Designing a nanobody against a Streptomyces DUF488 protein

A loop glutamate, set beside an arginine-rich stretch of chain, stands out at the site studied here on a DUF488 family protein from Streptomyces morookaense. The site also takes in a strand near the N terminus and the neighbouring helices. All structures and changes in binding described here are computed predictions, and none is a measurement.

Target sequence: MRTRPFRLRIGRRRTHQQPEEATVAQGQQVRARRVYEDPERGDGTRVLVDRIWPRGLSKEKAALDEWCKAVAPSTALRRWYGHDPEKFAEFGRRYRAELRDAEHTEALRHLRELAGKRTLTLLTSTRECEISAAAVLTDILGD

Starting nanobody: QVQLQESGGGLVQPGGSLRLSCAASGTIIRKFLVGWYRQAPGKERELVASILTRRATLYAESVEGRFTISRDNVKNTLYLQMNSLKPEDTAMYYCRDYFYNSWGQGTQVTVSS

The two are predicted to dock like this:
């Protein structure tokens, strides 16, 4: 019952319940999901974007097409962020700056190519997927 | 760079409502990483509400349920709807765009006791 000075509000997610009805713009949609959720028909290309393999998850259950660890935020940035909602805006700014270096730029270009072919689902083990590095990537790639 | 200008502040009775607007010029205010801050006299500037991602918004607990952040892409404007206002909501309110690291000049909200 420690006070929480802020309330994180997550809008309703509809895509996992209606993948077929959400086929509009198939192959041009980028979204983020937790890697622990069951694969869905509409996921398209499934790419894990965490630096570290998710605890307790087999490769068979993950059903990944690719593990793109090169796009992940630096360890220092991830530790500073700690998935604190109050820090997410600044995390997003710093992560975008990291994405401009040579290693991240190439990884990001690769993700853009994948998104151009099929729906791209970015996967993360982060509990609050909506305030994850994957969420930042969906914003960037959805441009 | 983006130039931000707040409006819609004023004097209001406790329990009243105001809608703050933040107009952007020079470019479109970002869809995400935008928010409202406030600063009461003698206090530090504090976060009130922000749009983090398409589906994630963040509210200070003190305003949760009373305030609503939103934006209008056509008008290139960020809003803060403030309902059930209290004297402790009295402050200068600022909008911010984290992407451009830009602030507005502020608009005063005064809730009479």
């Amino acid at each position: 019952m420690r006070t929480r000075p802020f309330r994180l509000r997550i809008g309703r997610r509809r895509t996992h319940q209606q993948p077929e009805e959400a086929t509009v713009a198939q192959g041009q949609q980028v979204r983020a999901r937790r890697v622990y959720e069951d694969p869905e028909r509409g996921d398209g290309t499934r790419v894990l974007v965490d630096r570290i393999w998710p605890r307790g998850l087999s490769k068979e259950k993950a059903a990944l097409d690719e593990w793109c660890k090169a796009v992940a935020p630096s360890t220092a940035l991830r530790r500073w962020y700690g998935h604190d909602p109050e820090k997410f805006a600044e995390f997003g700014r710093r992560y975008r700056a990291e994405l401009r270096d040579a290693e991240h730029t190439e990884a990001l270009r690769h993700l853009r190519e994948l998104a151009g072919k099929r729906t791209l689902t970015l996967l993360t083990s982060t509990r609050e997927c909506e305030i994850s590095a994957a969420a930042v990537l969906t914003d960037i790639l959805g441009d | 760079q983006v130039q931000l200008q707040e409006s819609g502040g004023g004097l209001v009775q406790p329990g009243g409502s105001l809608r703050l607007s933040c107009a952007a010029s020079g470019t479109i205010i970002r869809k995400f990483l935008v928010g409202w801050y406030r600063q009461a006299p003698g206090k530090e500037r504090e976060l009130v509400a922000s749009i983090l991602t398409r589906r994630a918004t963040l509210y200070a607990e003190s305003v949760e349920g009373r305030f609503t952040i939103s934006r209008d892409n056509v008008k290139n404007t960020l809003y803060l709807q403030m309902n059930s206002l209290k004297p402790e909501d009295t402050a200068m309110y600022y909008c911010r765009d984290y992407f451009y690291n830009s602030w507005g000049q502020g608009t005063q909200v005064t809730v009479s006791s």

In the starting model, the binder's CDR2 runs along the target strand, with Arg55, Thr57 and Tyr59 making backbone hydrogen bonds to target Gly11, Arg9 and Arg7. CDR2 also reaches the loop glutamate, Glu130, while CDR1 and CDR3 rest against the helices. Each design is made from and compared with the reference, meaning the best design so far.

1. What does R30K/T57Y/F99E do to the starting nanobody? Predicted binding is about the same, and the reference stays. In CDR1, Lys30 loses the salt bridge that Arg30 makes with target Asp143. In CDR3, Phe99 lies against target Arg96, whereas Glu99 only grazes target Arg93. Tyr57 keeps the bond to target Arg9, which uses backbone atoms alone. The lost contacts may matter little, or the three replacements may offset one another.

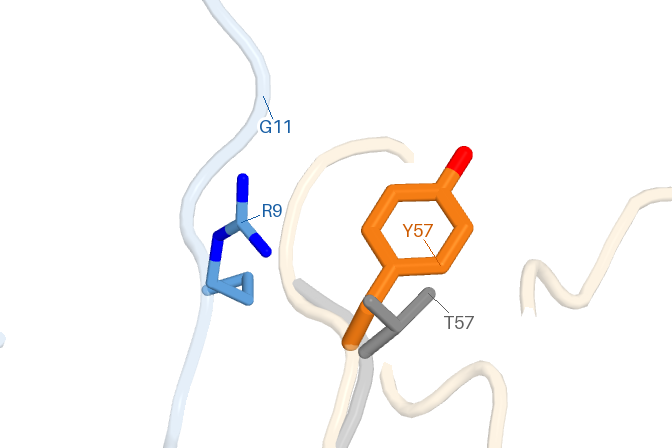
T57Y is shown near target Arg9 and Gly11, with the old side chain in gray, the new one in orange and target residues in blue. Dashes in these pictures mark polar contacts in a single prediction; a bond that most other predictions lack is treated as absent in the text.

2. How does R55D in CDR2 fare? It is expected to hurt binding greatly and is dropped. Binder Arg55 hydrogen-bonds to the backbone of target Gly11, lies against Gly11, Arg13 and Glu130, and forms a salt bridge with Glu130. With Asp55, the binder cannot be placed on the target with confidence. Although aspartate removes a positive charge from beside target Arg13, it is much shorter and would probably repel Glu130, which seems to count for more.

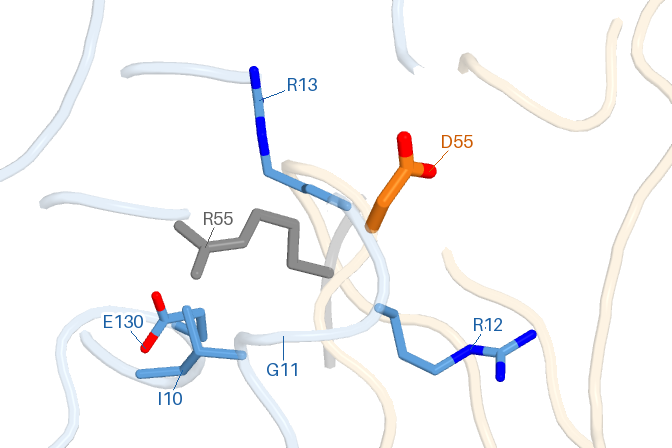
R55D is shown with target Gly11, Arg12, Arg13 and Glu130.

3. What follows from T53S, also in CDR2? Predicted binding is much stronger, and this design becomes the reference. Binder Thr53 touches target Phe88 and hydrogen-bonds to the backbone of Glu130. Ser53 gives up the Phe88 contact but bonds to both the backbone and the side chain of Glu130. The binder's Arg55 also gains a hydrogen bond from its backbone to that glutamate, and Ala56 comes to rest against it. Serine is threonine without a methyl group, so the likely explanation is that less bulk lets the loop settle around Glu130.

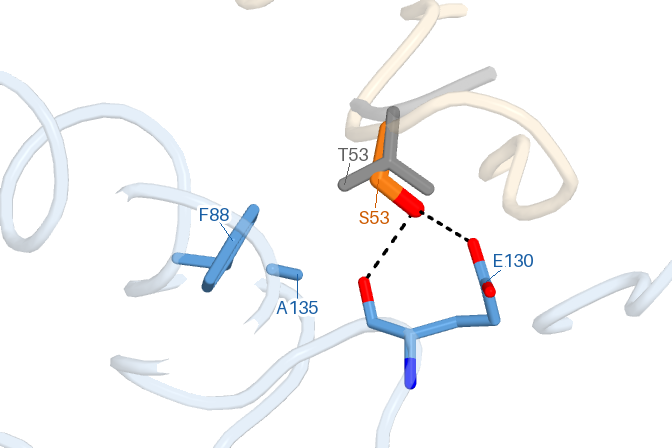
T53S is shown with target Phe88, Glu130 and Ala135.

4. What is the effect of F99L in CDR3? It is expected to enhance affinity and is carried forward. Binder Leu99 lies against target Arg96, just as the phenylalanine does, so the contacts do not explain the gain. The carbon stem of an arginine offers some nonpolar surface, and leucine may simply fit it more comfortably than a rigid ring.

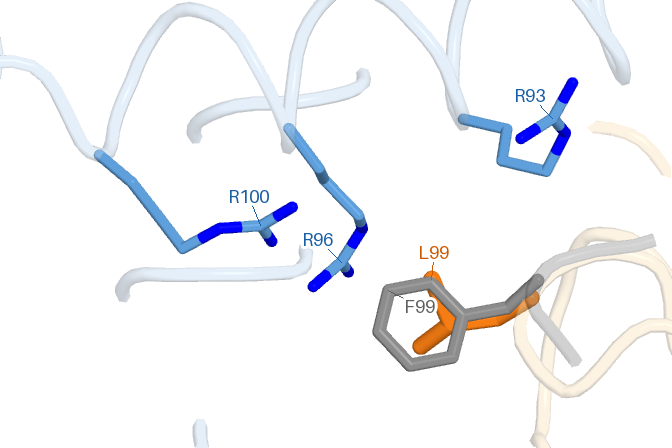
F99L is shown with target Arg93, Arg96 and Arg100.

5. What happens with F32R/S53V/Y98R, one replacement in each CDR? This design is expected to be a much weaker binder and is set aside. In the reference, binder Phe32 rests on target Asp139, Ser53 hydrogen-bonds to Glu130, and Tyr98 covers Ala89. The new design has no reliable modelled position. Valine lacks the hydroxyl that serine offers Glu130, and the arginines put flexible, charged chains in place of aromatic rings. Any of these could be responsible.

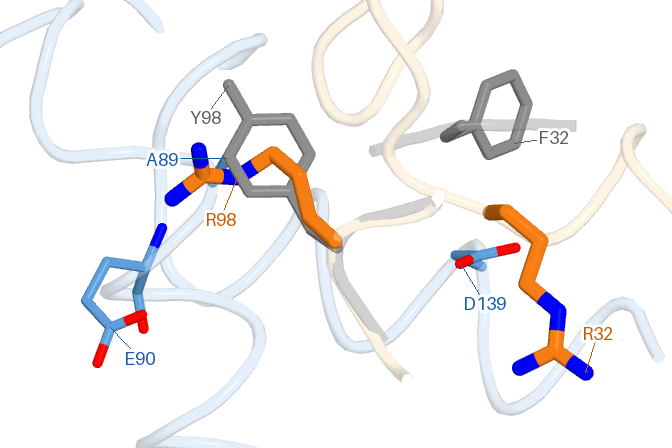
Y98R and F32R, laid onto the reference's pose, are shown with target Ala89, Glu90 and Asp139.

6. How does A56N/Y59L/L99E compare with the reference? Predicted binding is much weaker, and none of the replacements is kept. Beforehand, binder Ala56 touches target Glu130, Tyr59 pairs with the backbone of Arg7 and leans on Arg9, and Leu99 meets Arg96. Afterwards, the complex is too uncertain for contacts to be read. Crowding near Glu130 or poorer cover of the target arginines could contribute, but this design cannot separate them.

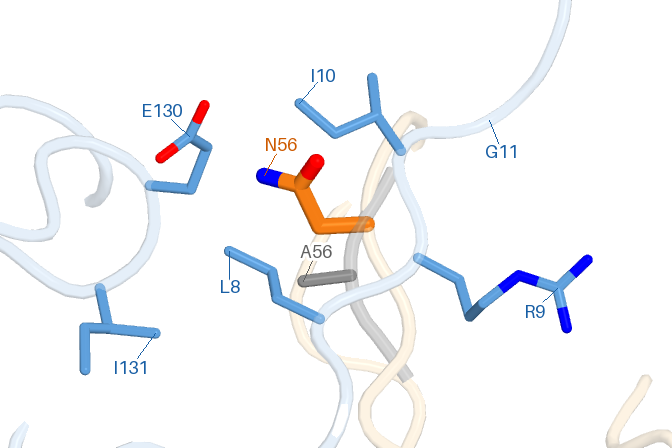
A56N is shown with target Leu8 to Gly11, Glu130 and Ile131.

7. What does I29L in CDR1 do? It is expected to help, and it joins the reference. Neither isoleucine nor leucine makes a lasting contact with the target from this position. Elsewhere, binder Arg54 loses a hydrogen bond to the backbone of target Val30. The contacts leave the gain unexplained, though the altered branching might affect how CDR1 sits on the nanobody.

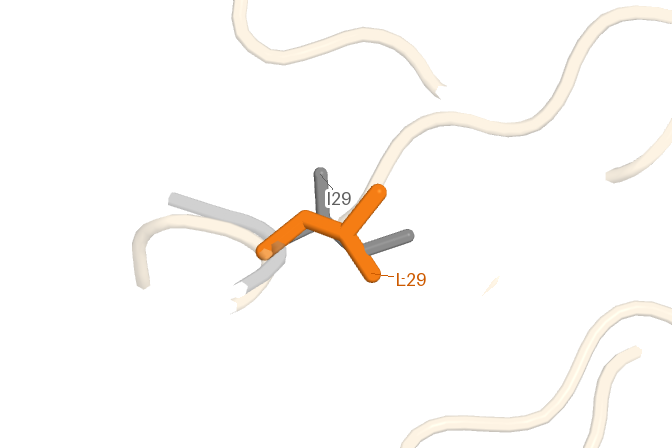
I29L is shown with no target residue close enough to be drawn.

8. What comes of Y98D in CDR3? It is expected to reduce affinity, so the tyrosine stays. Like Tyr98, Asp98 touches target Ala89, and it adds a hydrogen bond from its backbone to target Arg93, which binder Leu99 now also meets. However, binder Arg30 loses its salt bridge to target Asp143, binder Leu33 leaves target Gly92, and binder Arg55 comes near the like charge of target Arg13. A small acid may be a poor substitute for a ring so close to target Glu90, and it appears to shift the wider interface.

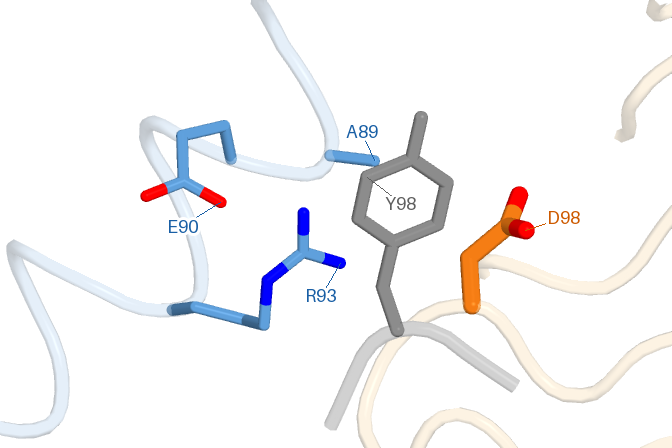
Y98D is shown with target Ala89, Glu90 and Arg93.

9. How does S53R/L58N/Y59M, all within CDR2, fare? It is expected to hurt binding severely and is discarded. No dependable arrangement of the complex emerges. In the reference, binder Ser53 bonds to target Glu130, Leu58 nestles among target Phe6, Leu8, Pro85 and Glu86, and Tyr59 lies along target Arg7 and Arg9. Arginine is far larger than serine, asparagine brings a polar group to a largely nonpolar patch, and methionine removes a ring. Their separate shares are unknown.

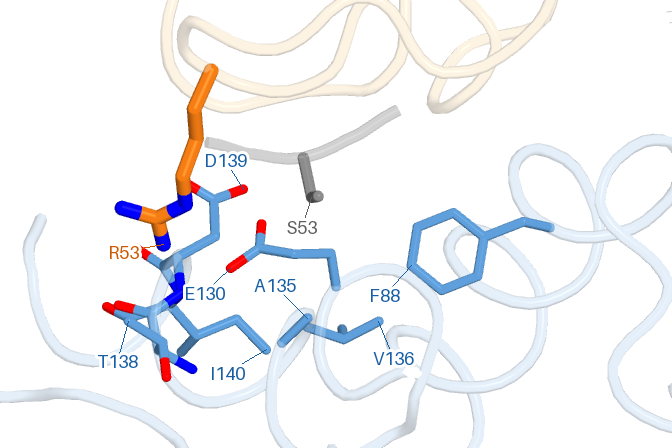
S53R, laid onto the reference's pose, is shown with target residues including Phe88, Glu130, Ala135 and Asp139.

10. What is the effect of I28T/Y98W/N101D? This design is expected to be a stronger binder, and all three replacements enter the reference. Binder Trp98 keeps the tyrosine's contact with target Ala89 and extends to Glu90, while Leu99 gains a contact with target Arg93. Positions 28 in CDR1 and 101 in CDR3 have no stable contact with the target before or after. Broader coverage of the helix by the larger ring is a plausible reason, but tryptophan is not tested alone.

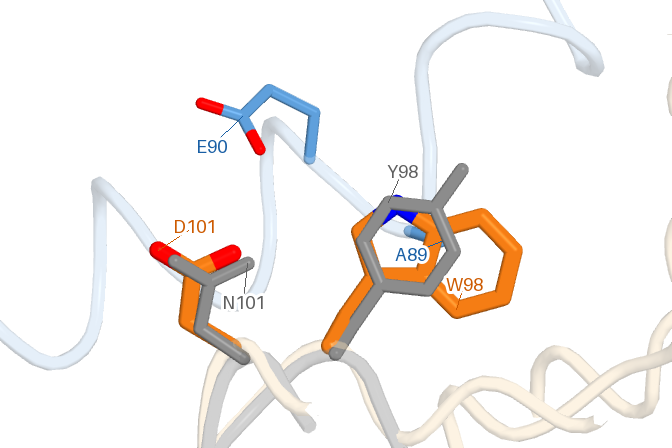
Y98W and N101D are shown with target Ala89 and Glu90.

11. What happens with L58P in CDR2? Predicted binding is far weaker, and leucine is retained. Binder Leu58 bridges Phe6 and Leu8 on the target strand and Pro85 and Glu86 on the helix, whereas the proline design finds no convincing placement. Proline has less reach, lacks a backbone NH and restricts the chain. It probably both underfills the patch and disturbs the strand pairing made by binder Thr57 and Tyr59 on either side.

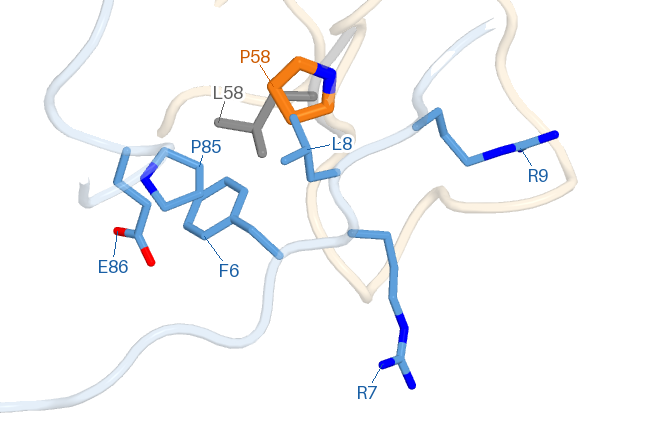
L58P, laid onto the reference's pose, is shown with target Phe6 to Arg9, Pro85 and Glu86.

12. What does T57I in CDR2 do? Predicted binding is essentially unchanged, and the reference keeps threonine. Binder Ile57 makes the same main-chain hydrogen bond with target Arg9 as Thr57. Tyrosine also preserves it in the first design, which suggests that this position works mainly through its backbone and accepts quite different side chains.

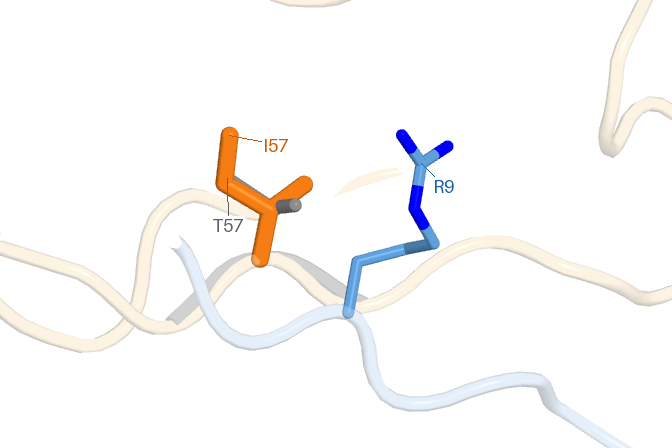
T57I is shown with target Arg9.

13. How does L58Q compare with the reference? It is expected to reduce affinity sharply and is not kept. Leucine's fit against target Phe6, Leu8, Pro85 and Glu86 gives way to a complex with no trustworthy geometry. Glutamine suits a strand backbone far better than proline, yet its tip is polar. The result points to a need for nonpolar bulk at binder position 58, in keeping with the proline and asparagine designs.

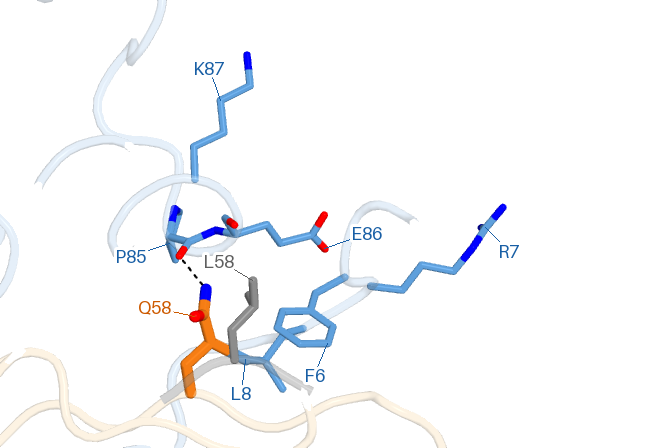
L58Q is shown with target Phe6 to Leu8 and Pro85 to Lys87.

14. What follows from A56N on its own? The design is expected to be a far weaker binder, so alanine stays. Binder Ala56 sits against target Glu130, and with asparagine the model no longer settles on a binding position. There is probably too little room for the larger, polar side chain between the target's strand and its Glu130 loop. This replacement could be enough to account for the sixth design, although that does not clear Y59L or L99E.

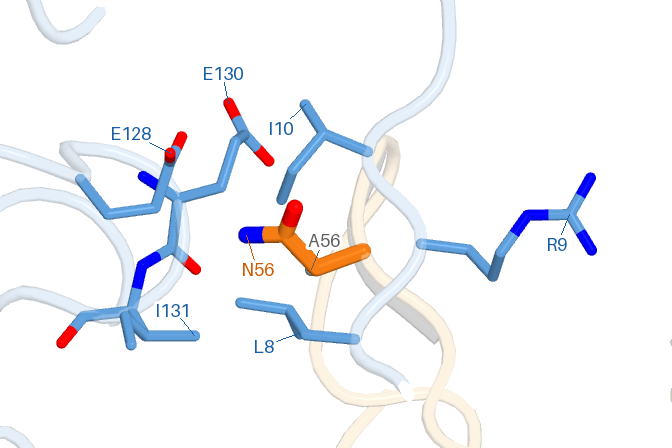
A56N, laid onto the reference's pose, is shown with target Leu8 to Ile10, Glu128, Glu130 and Ile131.

15. What comes of S53K in CDR2? Predicted binding is much weaker, and the reference stands. Binder Ser53 hydrogen-bonds to the backbone and side chain of target Glu130, while the lysine design cannot be positioned reliably. A positive charge might seem suited to a nearby glutamate, but lysine is long and has no hydroxyl. Fit seems to matter more than charge here, which agrees with serine's advantage over threonine and with the designs containing valine or arginine.

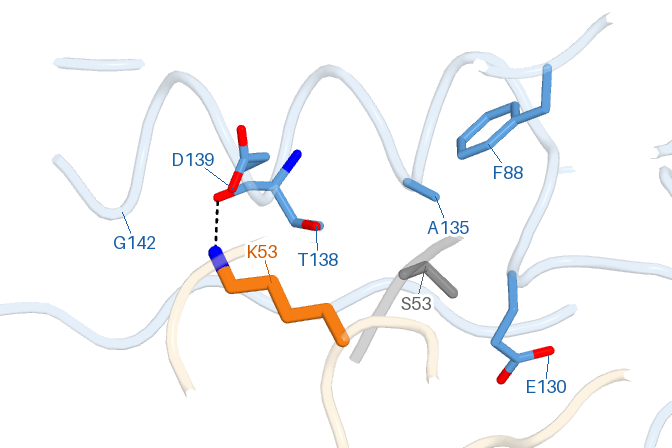
S53K is shown with target residues including Phe88, Glu130, Ala135 and Asp139.

The best design overall is the tenth, which carries I28T/I29L/T53S/Y98W/F99L/N101D. It is expected to be a much stronger binder than the starting nanobody, and its interface is modelled with confidence.

Final sequence: QVQLQESGGGLVQPGGSLRLSCAASGTTLRKFLVGWYRQAPGKERELVASILSRRATLYAESVEGRFTISRDNVKNTLYLQMNSLKPEDTAMYYCRDWLYDSWGQGTQVTVSS

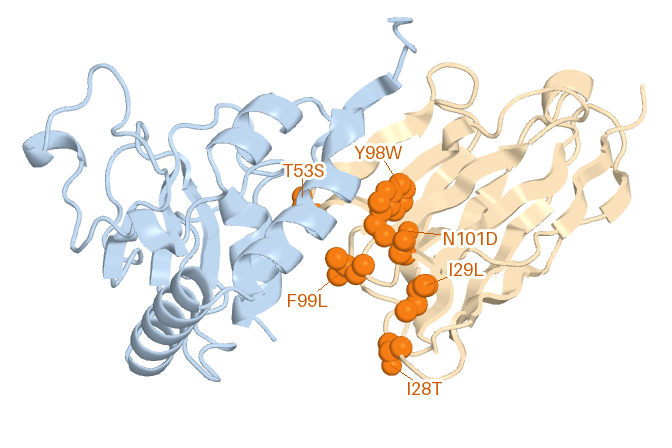
The final complex is shown with the target in pale blue, the binder in pale orange and the side chains that differ from the start as orange spheres.

Against this target, the predictions favor a CDR2 that fits closely around Glu130 while pairing with the N-terminal strand. On the binder, that means a small hydroxyl-bearing serine at 53, arginine at 55, a compact alanine at 56 and a nonpolar leucine at 58. Position 57 supplies a backbone bond and tolerates varied side chains.

Along the target helix, the predictions favor a large aromatic residue at binder position 98, over Ala89 and Glu90, and leucine at 99, against Arg93 and Arg96. In the final model, binder Leu33 and Leu52 also cover target Phe88, and framework Glu46, Glu61 and Glu64 form salt bridges with target Arg4, Arg7 and Arg9, though no design tests these positions. The replacements to avoid, on these predictions, are added bulk at binder positions 53 and 56, proline or a polar residue at 58, and aspartate at 55 or 98, even with target arginines close by.